Scientist: The target is a GNAT family N-acetyltransferase from an unclassified Prevotella, possibly one domain of it. GNAT enzymes move an acetyl group from acetyl-CoA onto an amine.
Target sequence: MDNPIISIVEKPDWVSWDEIHNVLWKAHAQNREKGVIMSYPSLAGEEIKRRVEKNGKMFIALDGQNVVGTLALKIKKGNKWYNKGTYGYLCFGAVLPDYSGKGIYRSMYKVAESTALNMGISVITRDTNEHNARMLKISKQEGYHFVECKAYKDHFNIVRAKWLDGCPYPSWYIKLKFHLSKFKQKTRYKMVPGKGRVKRFGIL
The binder we start from is a 78-residue minibinder.
Starting binder: MTIEEILEEIEKLKKSKGDKIETLEKLIKLMEKLGKKIFEEGAKSKNKKEQDKLGEKYEELYFKFMKKLYDKILEEEK

Modelled complex:
Amino acid sequence: MDNPIISIVEKPDWVSWDEIHNVLWKAHAQNREKGVIMSYPSLAGEEIKRRVEKNGKMFIALDGQNVVGTLALKIKKGNKWYNKGTYGYLCFGAVLPDYSGKGIYRSMYKVAESTALNMGISVITRDTNEHNARMLKISKQEGYHFVECKAYKDHFNIVRAKWLDGCPYPSWYIKLKFHLSKFKQKTRYKMVPGKGRVKRFGIL
Amino acid sequence: MTIEEILEEIEKLKKSKGDKIETLEKLIKLMEKLGKKIFEEGAKSKNKKEQDKLGEKYEELYFKFMKKLYDKILEEEK
Repeated sequence: MDNPIISIVEKPDWVSWDEIHNVLWKAHAQNREKGVIMSYPSLAGEEIKRRVEKNGKMFIALDGQNVVGTLALKIKKGNKWYNKGTYGYLCFGAVLPDYSGKGIYRSMYKVAESTALNMGISVITRDTNEHNARMLKISKQEGYHFVECKAYKDHFNIVRAKWLDGCPYPSWYIKLKFHLSKFKQKTRYKMVPGKGRVKRFGIL
Repeated sequence: MTIEEILEEIEKLKKSKGDKIETLEKLIKLMEKLGKKIFEEGAKSKNKKEQDKLGEKYEELYFKFMKKLYDKILEEEK
């Protein structure tokens, strides 16, 4: 068989959190070379463990005993138009470069989405740096809609959402909400090299 | 506020000669209200053509007024 057999499982105890860190670090090397800011890849394994085990589950992609992909699902409470109530939050996503293009992200998304449905959760979101074109493309391919732009310390993130029971909003409404969110954030803040986020206008 | 009232306030902002940054901040708030009202009335209405017209009007205000005002402010900051 020309393709490896990849299994998607919840992280077993024999896989260390340091190995999860190593996969994240390796998978996002190209983004680091391009200066695309990402908070997750630099986190030590113990910190990743603490953040995931607080309110979530870690899924991994295995080629035999080799971890080749990661994706965590956290359970959160929200009060925004797209995430009111209890919702799922995807984070710590990675696929090793040598394994890209083999449907591994899609498989991990399906497992995380199925898990969320079994828990009674109908909305899943993910935040990604606006310049991480690959992750934004993958989310769009998996049926996630752009819903919000958030300003962080030194970059903007794009929030995406998927309604697992079907989207209750027309496409123009989602587009409208996203564009206005992005405009508001980029009007309020600019990112200055060496200094990060700076307010453009002082009146609110 | 009704959609018509919000649109009237936006027209007043177009004609105002006040500070551009203050105008932009007021416009952002009105556009948030407008989008919410268009969606709420769309959920009640079966007239898709009217819904699409309101969406087009909102998009026109975004590109022809709000974005142009922002670009002008940025140009003047130099």
How does it sit on the target?

Colleague: That can't be said with confidence. The model doesn't settle on one placement, so no contact can be trusted yet. Everything we discuss, structures and outcomes alike, is computed, and no experiment has checked it.

Scientist: Take E32Y first. E32 is on the binder's second helix, and its partners are unknown. Is the mutant predicted to hold onto the target as well as before?

Colleague: Yes, just as well, by prediction. Y32 swaps a negative charge for a large aromatic ring, but the placement stays uncertain, so the contacts can't explain the tie. The start remains the running best.

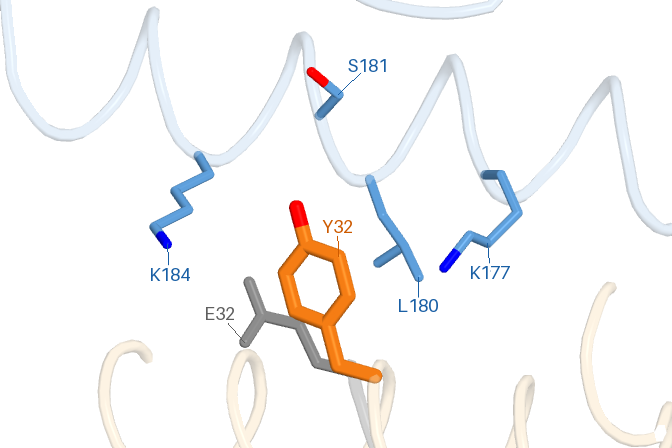
Close-up of E32Y, with the old side chain in gray, the new one in orange and the target's K177, L180, S181 and K184 in blue. These views use one predicted model apiece and draw its polar contacts as dashes; a bond that most other predictions lack is treated as absent in the text.

Scientist: Next, E25I+I28V+Y70S, again on the start. Positions 25 and 28 are on helix 2 and 70 is on helix 3, all without a reliable contact. Is the predicted binding better or worse?

Colleague: Neither; it is expected to be similar. The mutant loses a charge at 25, a little bulk at 28 and an aromatic ring at 70, yet still has no dependable placement. A tie among three mutations doesn't show that each is harmless, since effects can cancel. Nothing is carried forward.

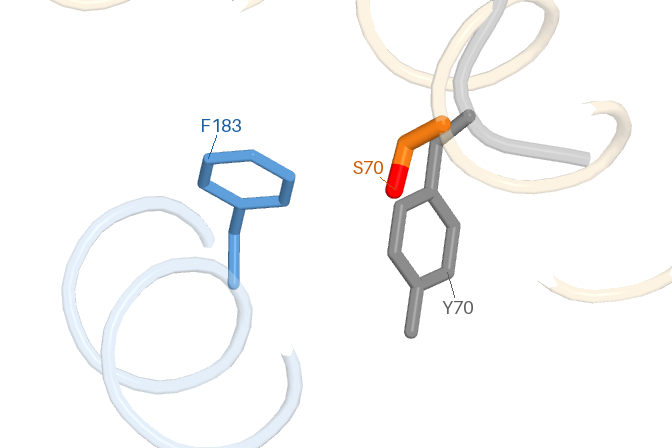
Close-up of Y70S, with the old binder laid onto the new pose and the target's F183 drawn.

Scientist: Back to position 32, now with E32I. The old glutamate still has no known partner. How does this mutant compare with the running best in its predicted binding to the target?

Colleague: It is predicted to bind worse. Losing the charge can't be the whole story, because Y32 is uncharged too and came out level. With no trustworthy pose for I32, the contacts give no reason. E32 stays.

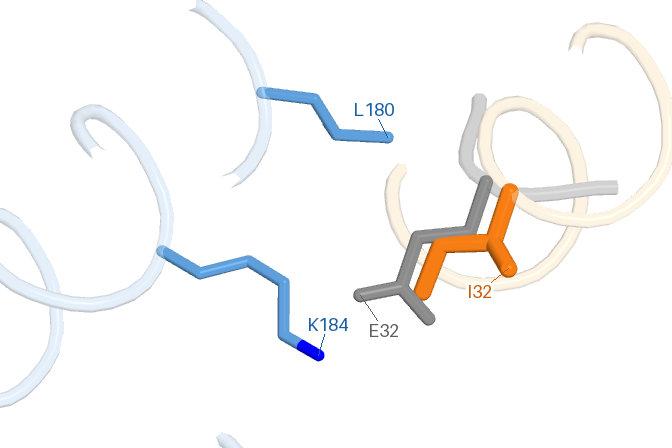
Close-up of E32I, with the target's L180 and K184.

Scientist: What about I28A? It trims a branched, greasy side chain on helix 2 to a single methyl group, and we can't say what I28 touches. Does the model have the mutant holding on as well as before?

Colleague: Just as well, the model suggests. That fits a side chain with no established role in this unplaced design, though A28 has no reliable contacts either. The start is still the running best.

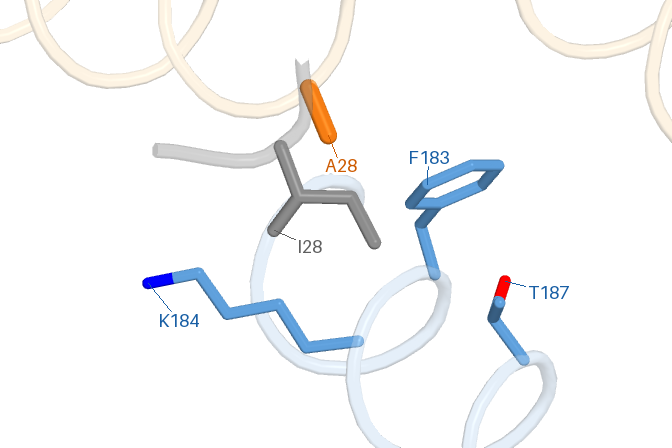
Close-up of I28A, with the target's F183, K184 and T187.

Scientist: Then E25R+L74N+E77A, with 25 on helix 2 and the other two near the end of helix 3. None has a known contact. Is the prediction better or worse?

Colleague: Neither; the two are predicted to be about level. The mutant reverses one charge, removes another and makes a greasy position polar, with no visible effect on the ranking. Without a settled pose, we can't tell whether these residues even face the target. None of the three is kept.

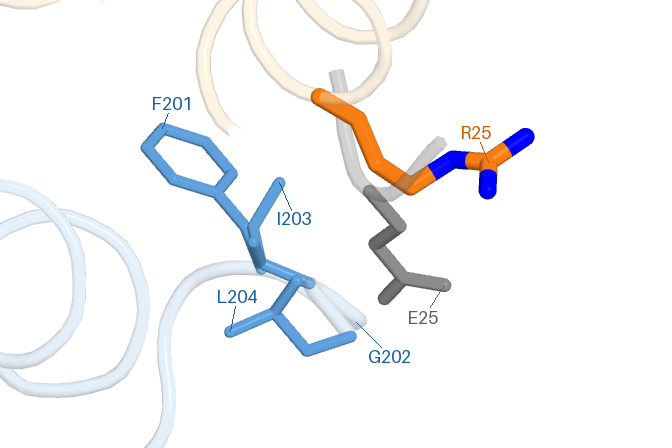
Close-up of E25R, with the target's F201, G202, I203 and L204.

Scientist: E22D keeps the same charge on a side chain one carbon shorter, on helix 2, with no known partner. How does it compare with the running best?

Colleague: It is predicted to bind comparably. So small a change could well be neutral, but D22 has no reliable contacts to confirm that. The running best is unchanged.

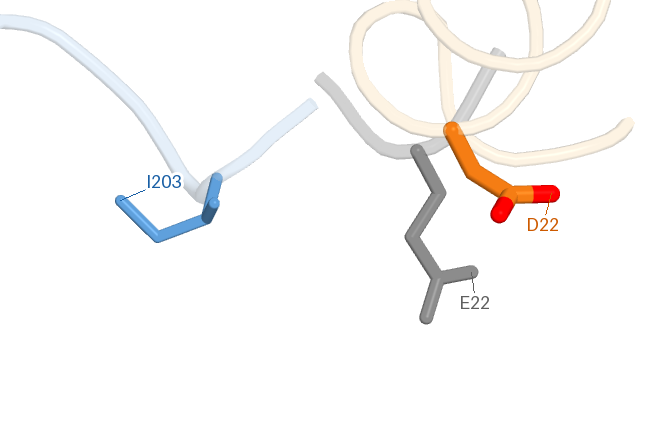
Close-up of E22D, with the target's I203.

Scientist: Now I28Y+F39M+E59I. Positions 28 and 39 are on helix 2 and 59 is on helix 3, and the old residues have no dependable contacts. Is this mutant predicted to hold on as well as before?

Colleague: Yes, and far better, according to the model. The binder now has a confident placement. Y28 lies against the target's L180, F183, K184 and L204. M39 meets P170, W172 and Y173, and I59 rests on W172, K175 and L176. Greasy and aromatic side chains probably suit this largely nonpolar surface, but the three came together, so none earns the credit alone. All three are carried forward in the new running best.

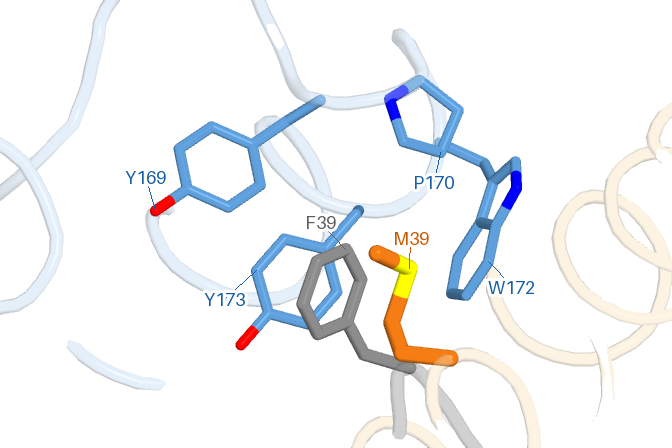
Close-up of F39M, with the target's Y169, P170, W172 and Y173.

Scientist: Now there is a pose to read, so take F63E. F63, on helix 3, rests against the target's H179. Is the binding predicted to be better or worse after it?

Colleague: Much worse, apparently. E63 makes no lasting contact with the target. I21 also loses F201 and D52 loses W172, while Y58 picks up W172 and L176 without rescuing the prediction. The likely reason is that a charged side chain can't replace the nonpolar contact of the phenylalanine. F63 stays.

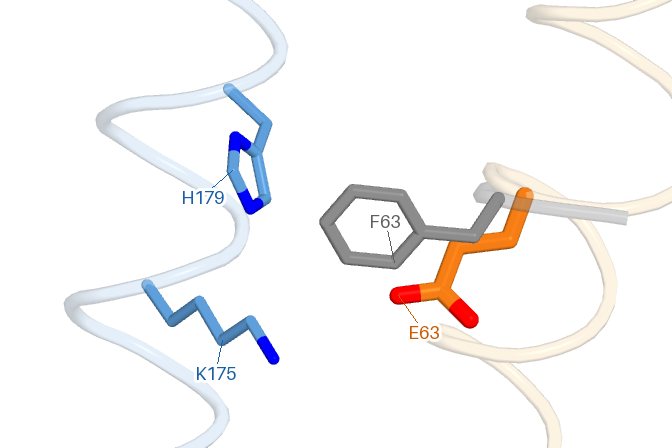
Close-up of F63E, with the target's K175 and H179.

Scientist: Next, E25R+Y28L+E77K. E25 touches the target's I203, and Y28 covers L180, F183, K184 and L204. E77 forms a salt bridge with R200 and rests on F201. How does the mutant compare?

Colleague: It is predicted to bind far worse, and the confident placement is gone, so the new residues have no contacts to report. One plausible factor is charge: K77 carries the same sign as R200 instead of the opposite one. The mutations aren't separated, though, so Y28L or E25R may matter as much. The running best stands.

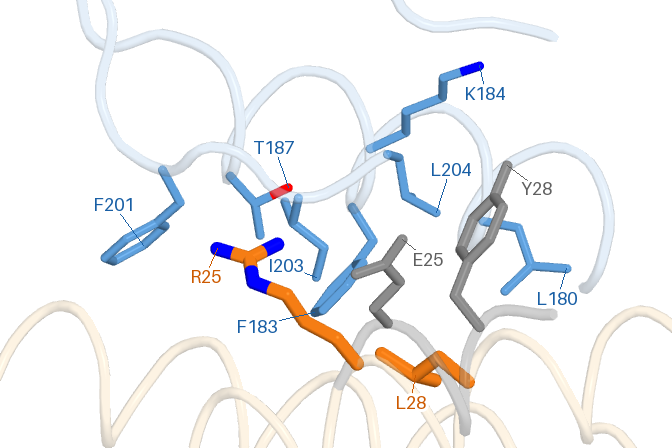
Close-up of Y28L and E25R, with the variant laid onto the earlier design's pose and the target's L180, F183, K184, T187, F201, I203 and L204 drawn.

Scientist: What about I21H+M66Y+I73Y? I21 and I73 both lie on the target's F201, and M66 touches L180 and F183. Does the model have this mutant holding on as well?

Colleague: No, it has the mutant holding on far less well. Yet H21 and Y73 still reach F201, and Y66 keeps F183 while losing L180. D52 also lets go of W172. Those modest losses don't fully explain so large a drop, and the three mutations can't be told apart. All are dropped.

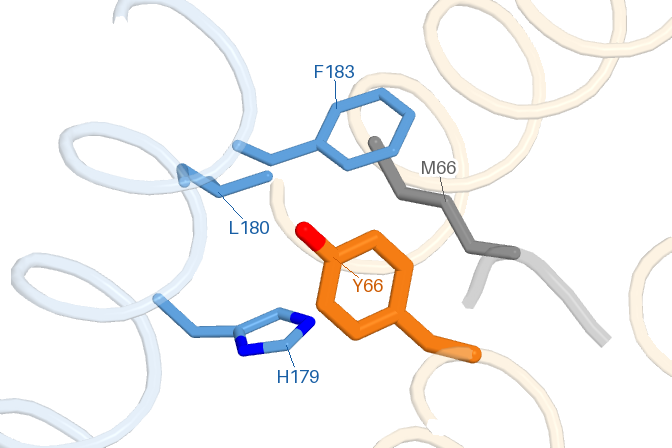
Close-up of M66Y, with the target's H179, L180 and F183.

Scientist: Then L24M+Q51V+G55Y. L24, on helix 2, nestles against the target's F183 and I203. On helix 3, Q51 rests on W172 and G55 only grazes it. Is the prediction better or worse?

Colleague: Far worse, and again no confident placement survives. A bulky tyrosine in place of a glycine so close to W172 may simply not fit, but that is a guess, since L24M and Q51V arrive with it. The running best keeps its residues.

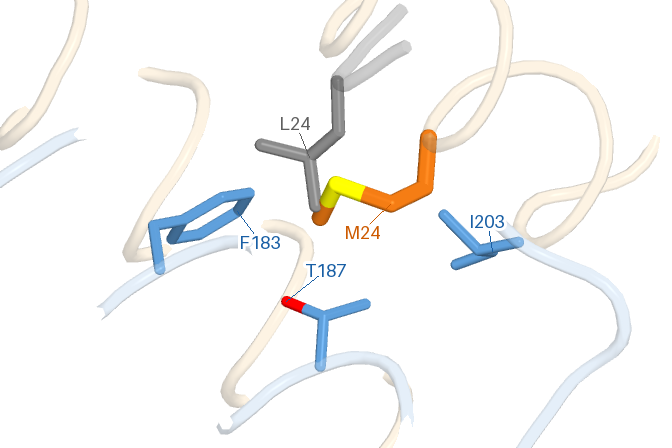
Close-up of L24M, with the target's F183, T187 and I203.

Scientist: Y28Q+M39V+M66V comes next. Y28 covers the target's L180, F183, K184 and L204, M39 covers P170, W172 and Y173, and M66 covers L180 and F183. How does this one compare with the running best?

Colleague: Far worse, the model predicts. Q28 keeps only K184, V39 only Y173, and V66 has just a slight touch on L180. D52 loses W172 as well. The likely reason is lost nonpolar contact, spread across all three positions, so no single one can be blamed. None is kept.

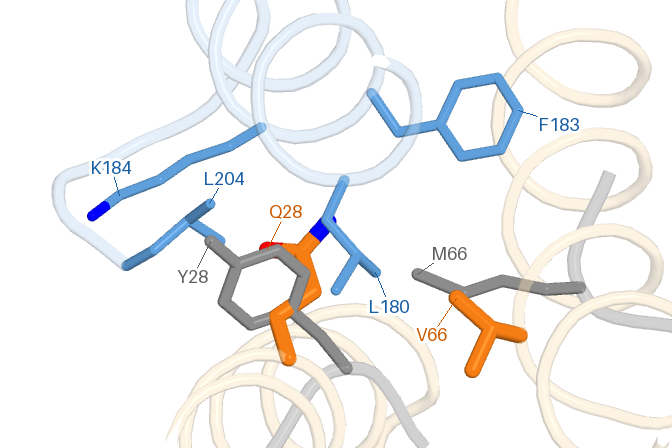
Close-up of Y28Q and M66V, with the target's L180, F183, K184 and L204.

Scientist: G42R is a single mutation. G42 is toward the end of helix 2 and has no steady contact with the target. Is the mutant predicted to hold on as well as before?

Colleague: Yes, and the model expects it to do better. R42 now lies against the target's P170, and F63 adds a contact with L180. Glycine has no side chain to offer, so the gain probably comes from arginine's length. R42 is carried forward, and this mutant is the new running best.

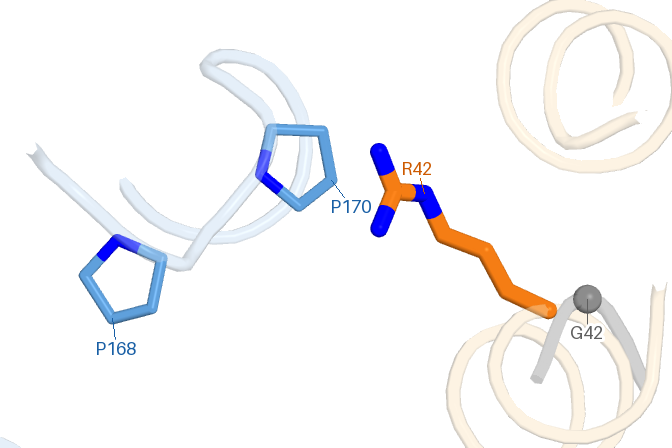
Close-up of G42R, with the target's P168 and P170.

Scientist: With R42 in place, M39F puts back the residue the start had at 39. M39 touches the target's P170, W172 and Y173. Is the predicted binding better or worse?

Colleague: Neither; it should be similar, by prediction. F39 gives up W172 but gains Y169 and keeps P170 and Y173. Farther off, Y28 gains I203, K29 gains L204 and Y70 gains F201, while I21 loses I203 and E77 loses F201. Both side chains are large and nonpolar, which likely explains the tie. M39 stays.

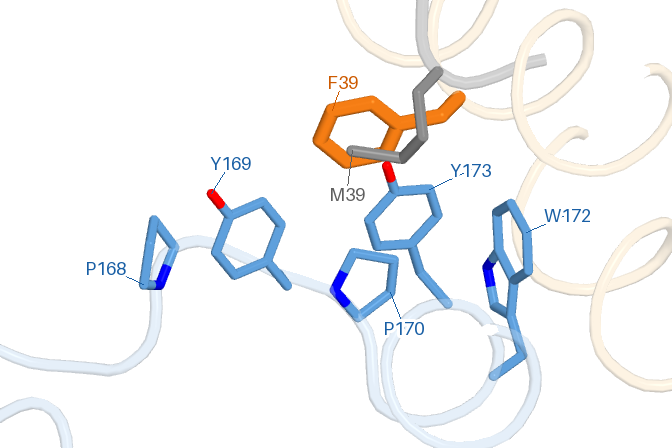
Close-up of M39F, with the target's P168, Y169, P170, W172 and Y173.

Scientist: Now R42I, which trades the arginine resting on the target's P170 for a shorter, greasy residue. How does it compare with the running best?

Colleague: It is predicted to bind far worse. I42 touches W172 instead of P170. F63 loses L176 and L180, and Y70 loses its hydrogen bond to the backbone of K186. There are gains too: L24 meets T187, I59 meets K175, and Y62 hydrogen-bonds to the backbone of H179. They don't make up for it. Isoleucine probably lacks the reach to hold P170, as glycine did. R42 stays.

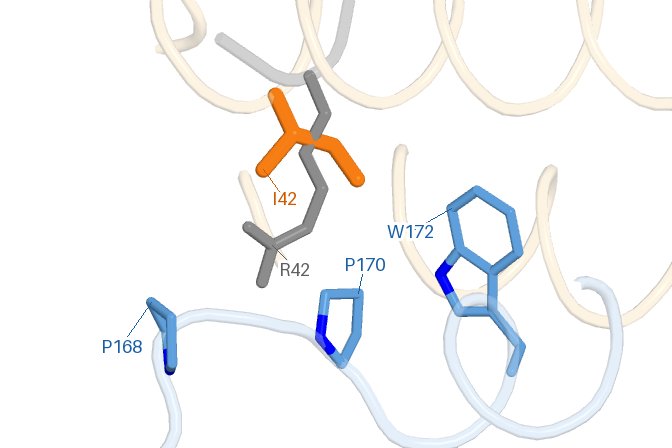
Close-up of R42I, with the target's P168, P170 and W172.

Scientist: Y28V is next. In the running best, Y28 lies on the target's L180, K184 and L204. Is the mutant predicted to hold on as well without the ring?

Colleague: Yes, just as well, by prediction. V28 keeps L180 and K184 but not L204, and I21, L24 and E25 all lose I203. That many losses might suggest a penalty, so the contacts don't explain the tie. It does suggest that the aromatic ring isn't essential here. Y28 remains.

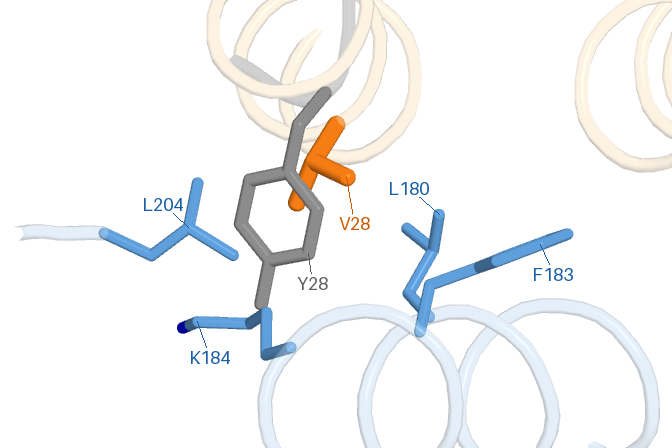
Close-up of Y28V, with the target's L180, F183, K184 and L204.

Scientist: Then E32H+G55D+M66W. E32 rests against the target's L180, G55 brushes W172, and M66 sits on F183. Is the prediction better or worse?

Colleague: Far worse, apparently, with the confident placement lost. The mutant adds bulk at 66 and a charge at 55, either of which could disturb a close fit, but nothing here separates them from E32H. The running best is unchanged.

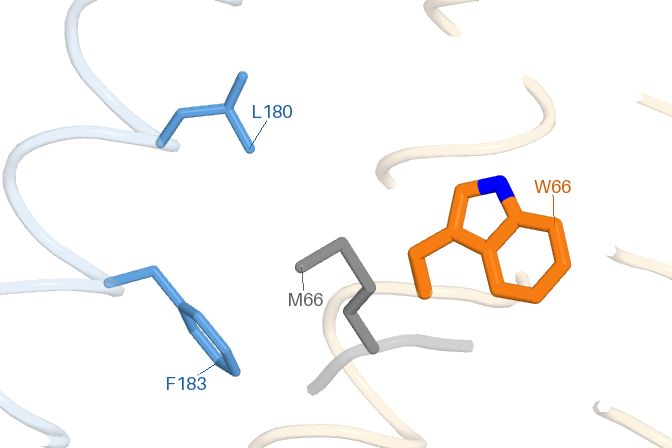
Close-up of M66W, with the variant laid onto the earlier design's pose and the target's L180 and F183 drawn.

Scientist: And I21V? I21 sits on the target's I203, and valine is one carbon shorter. How does it compare?

Colleague: It is predicted to bind comparably. V21 touches G202 and I203 only lightly, and E77 loses F201. Valine is still nonpolar, which probably keeps the cost small. I21 stays.

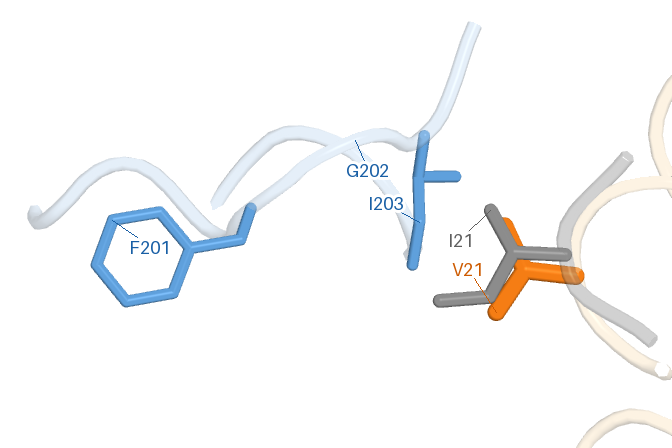
Close-up of I21V, with the target's F201, G202 and I203.

Scientist: So which design is best overall, by prediction?

Colleague: The G42R mutant, which is the start plus I28Y+F39M+G42R+E59I. It is predicted to be far better than the start.
Final binder: MTIEEILEEIEKLKKSKGDKIETLEKLYKLMEKLGKKIMEERAKSKNKKEQDKLGEKYIELYFKFMKKLYDKILEEEK

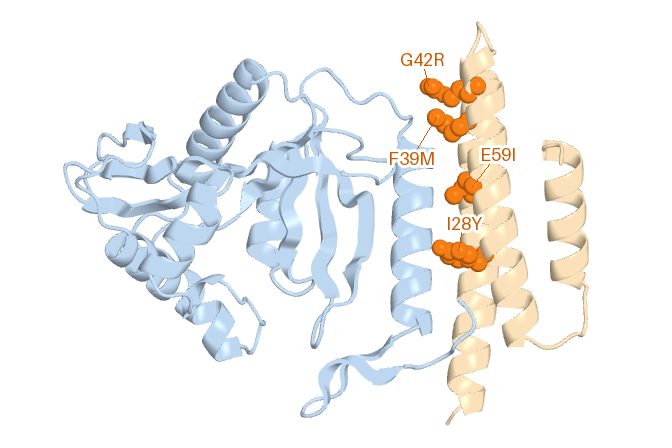
The whole final complex, with the target in pale blue, the binder in pale orange and the side chains that differ from the start as orange spheres.

Scientist: What does this target want from a binder?

Colleague: The predictions favor two helices laying a mostly nonpolar face on the target. At one end, M39, R42, D52, E56 and I59 gather around P170 and W172. In the middle, Y28, F63 and M66 cover L176, L180 and F183. At the other end, I21, L24, I73, L74 and E77 meet F201 and I203.

Scientist: Which of those needs rest on single mutations?

Colleague: In the predictions, position 63 favors phenylalanine over a charged glutamate, and 42 favors a long arginine over glycine or isoleucine. Position 39 accepts methionine or phenylalanine, 28 accepts tyrosine or valine, and 21 accepts isoleucine or valine.

Scientist: And what should be avoided, or left in doubt?

Colleague: The predictions favor avoiding a glutamate at 63 and anything too short to reach P170 at 42. They also lean toward keeping M66, G55, L24 and the acids at 25 and 77, but in the placed design their replacements failed only in groups, so that is less certain. I59 arrived in a group too, so its own share is unknown. Y70 hydrogen-bonds to R200 and the backbone of K186, and D52 to W172, so both look worth keeping, though neither has been changed in a placed design. The early ties say least of all: a mutation that seems harmless before the binder has a settled pose may matter once it does.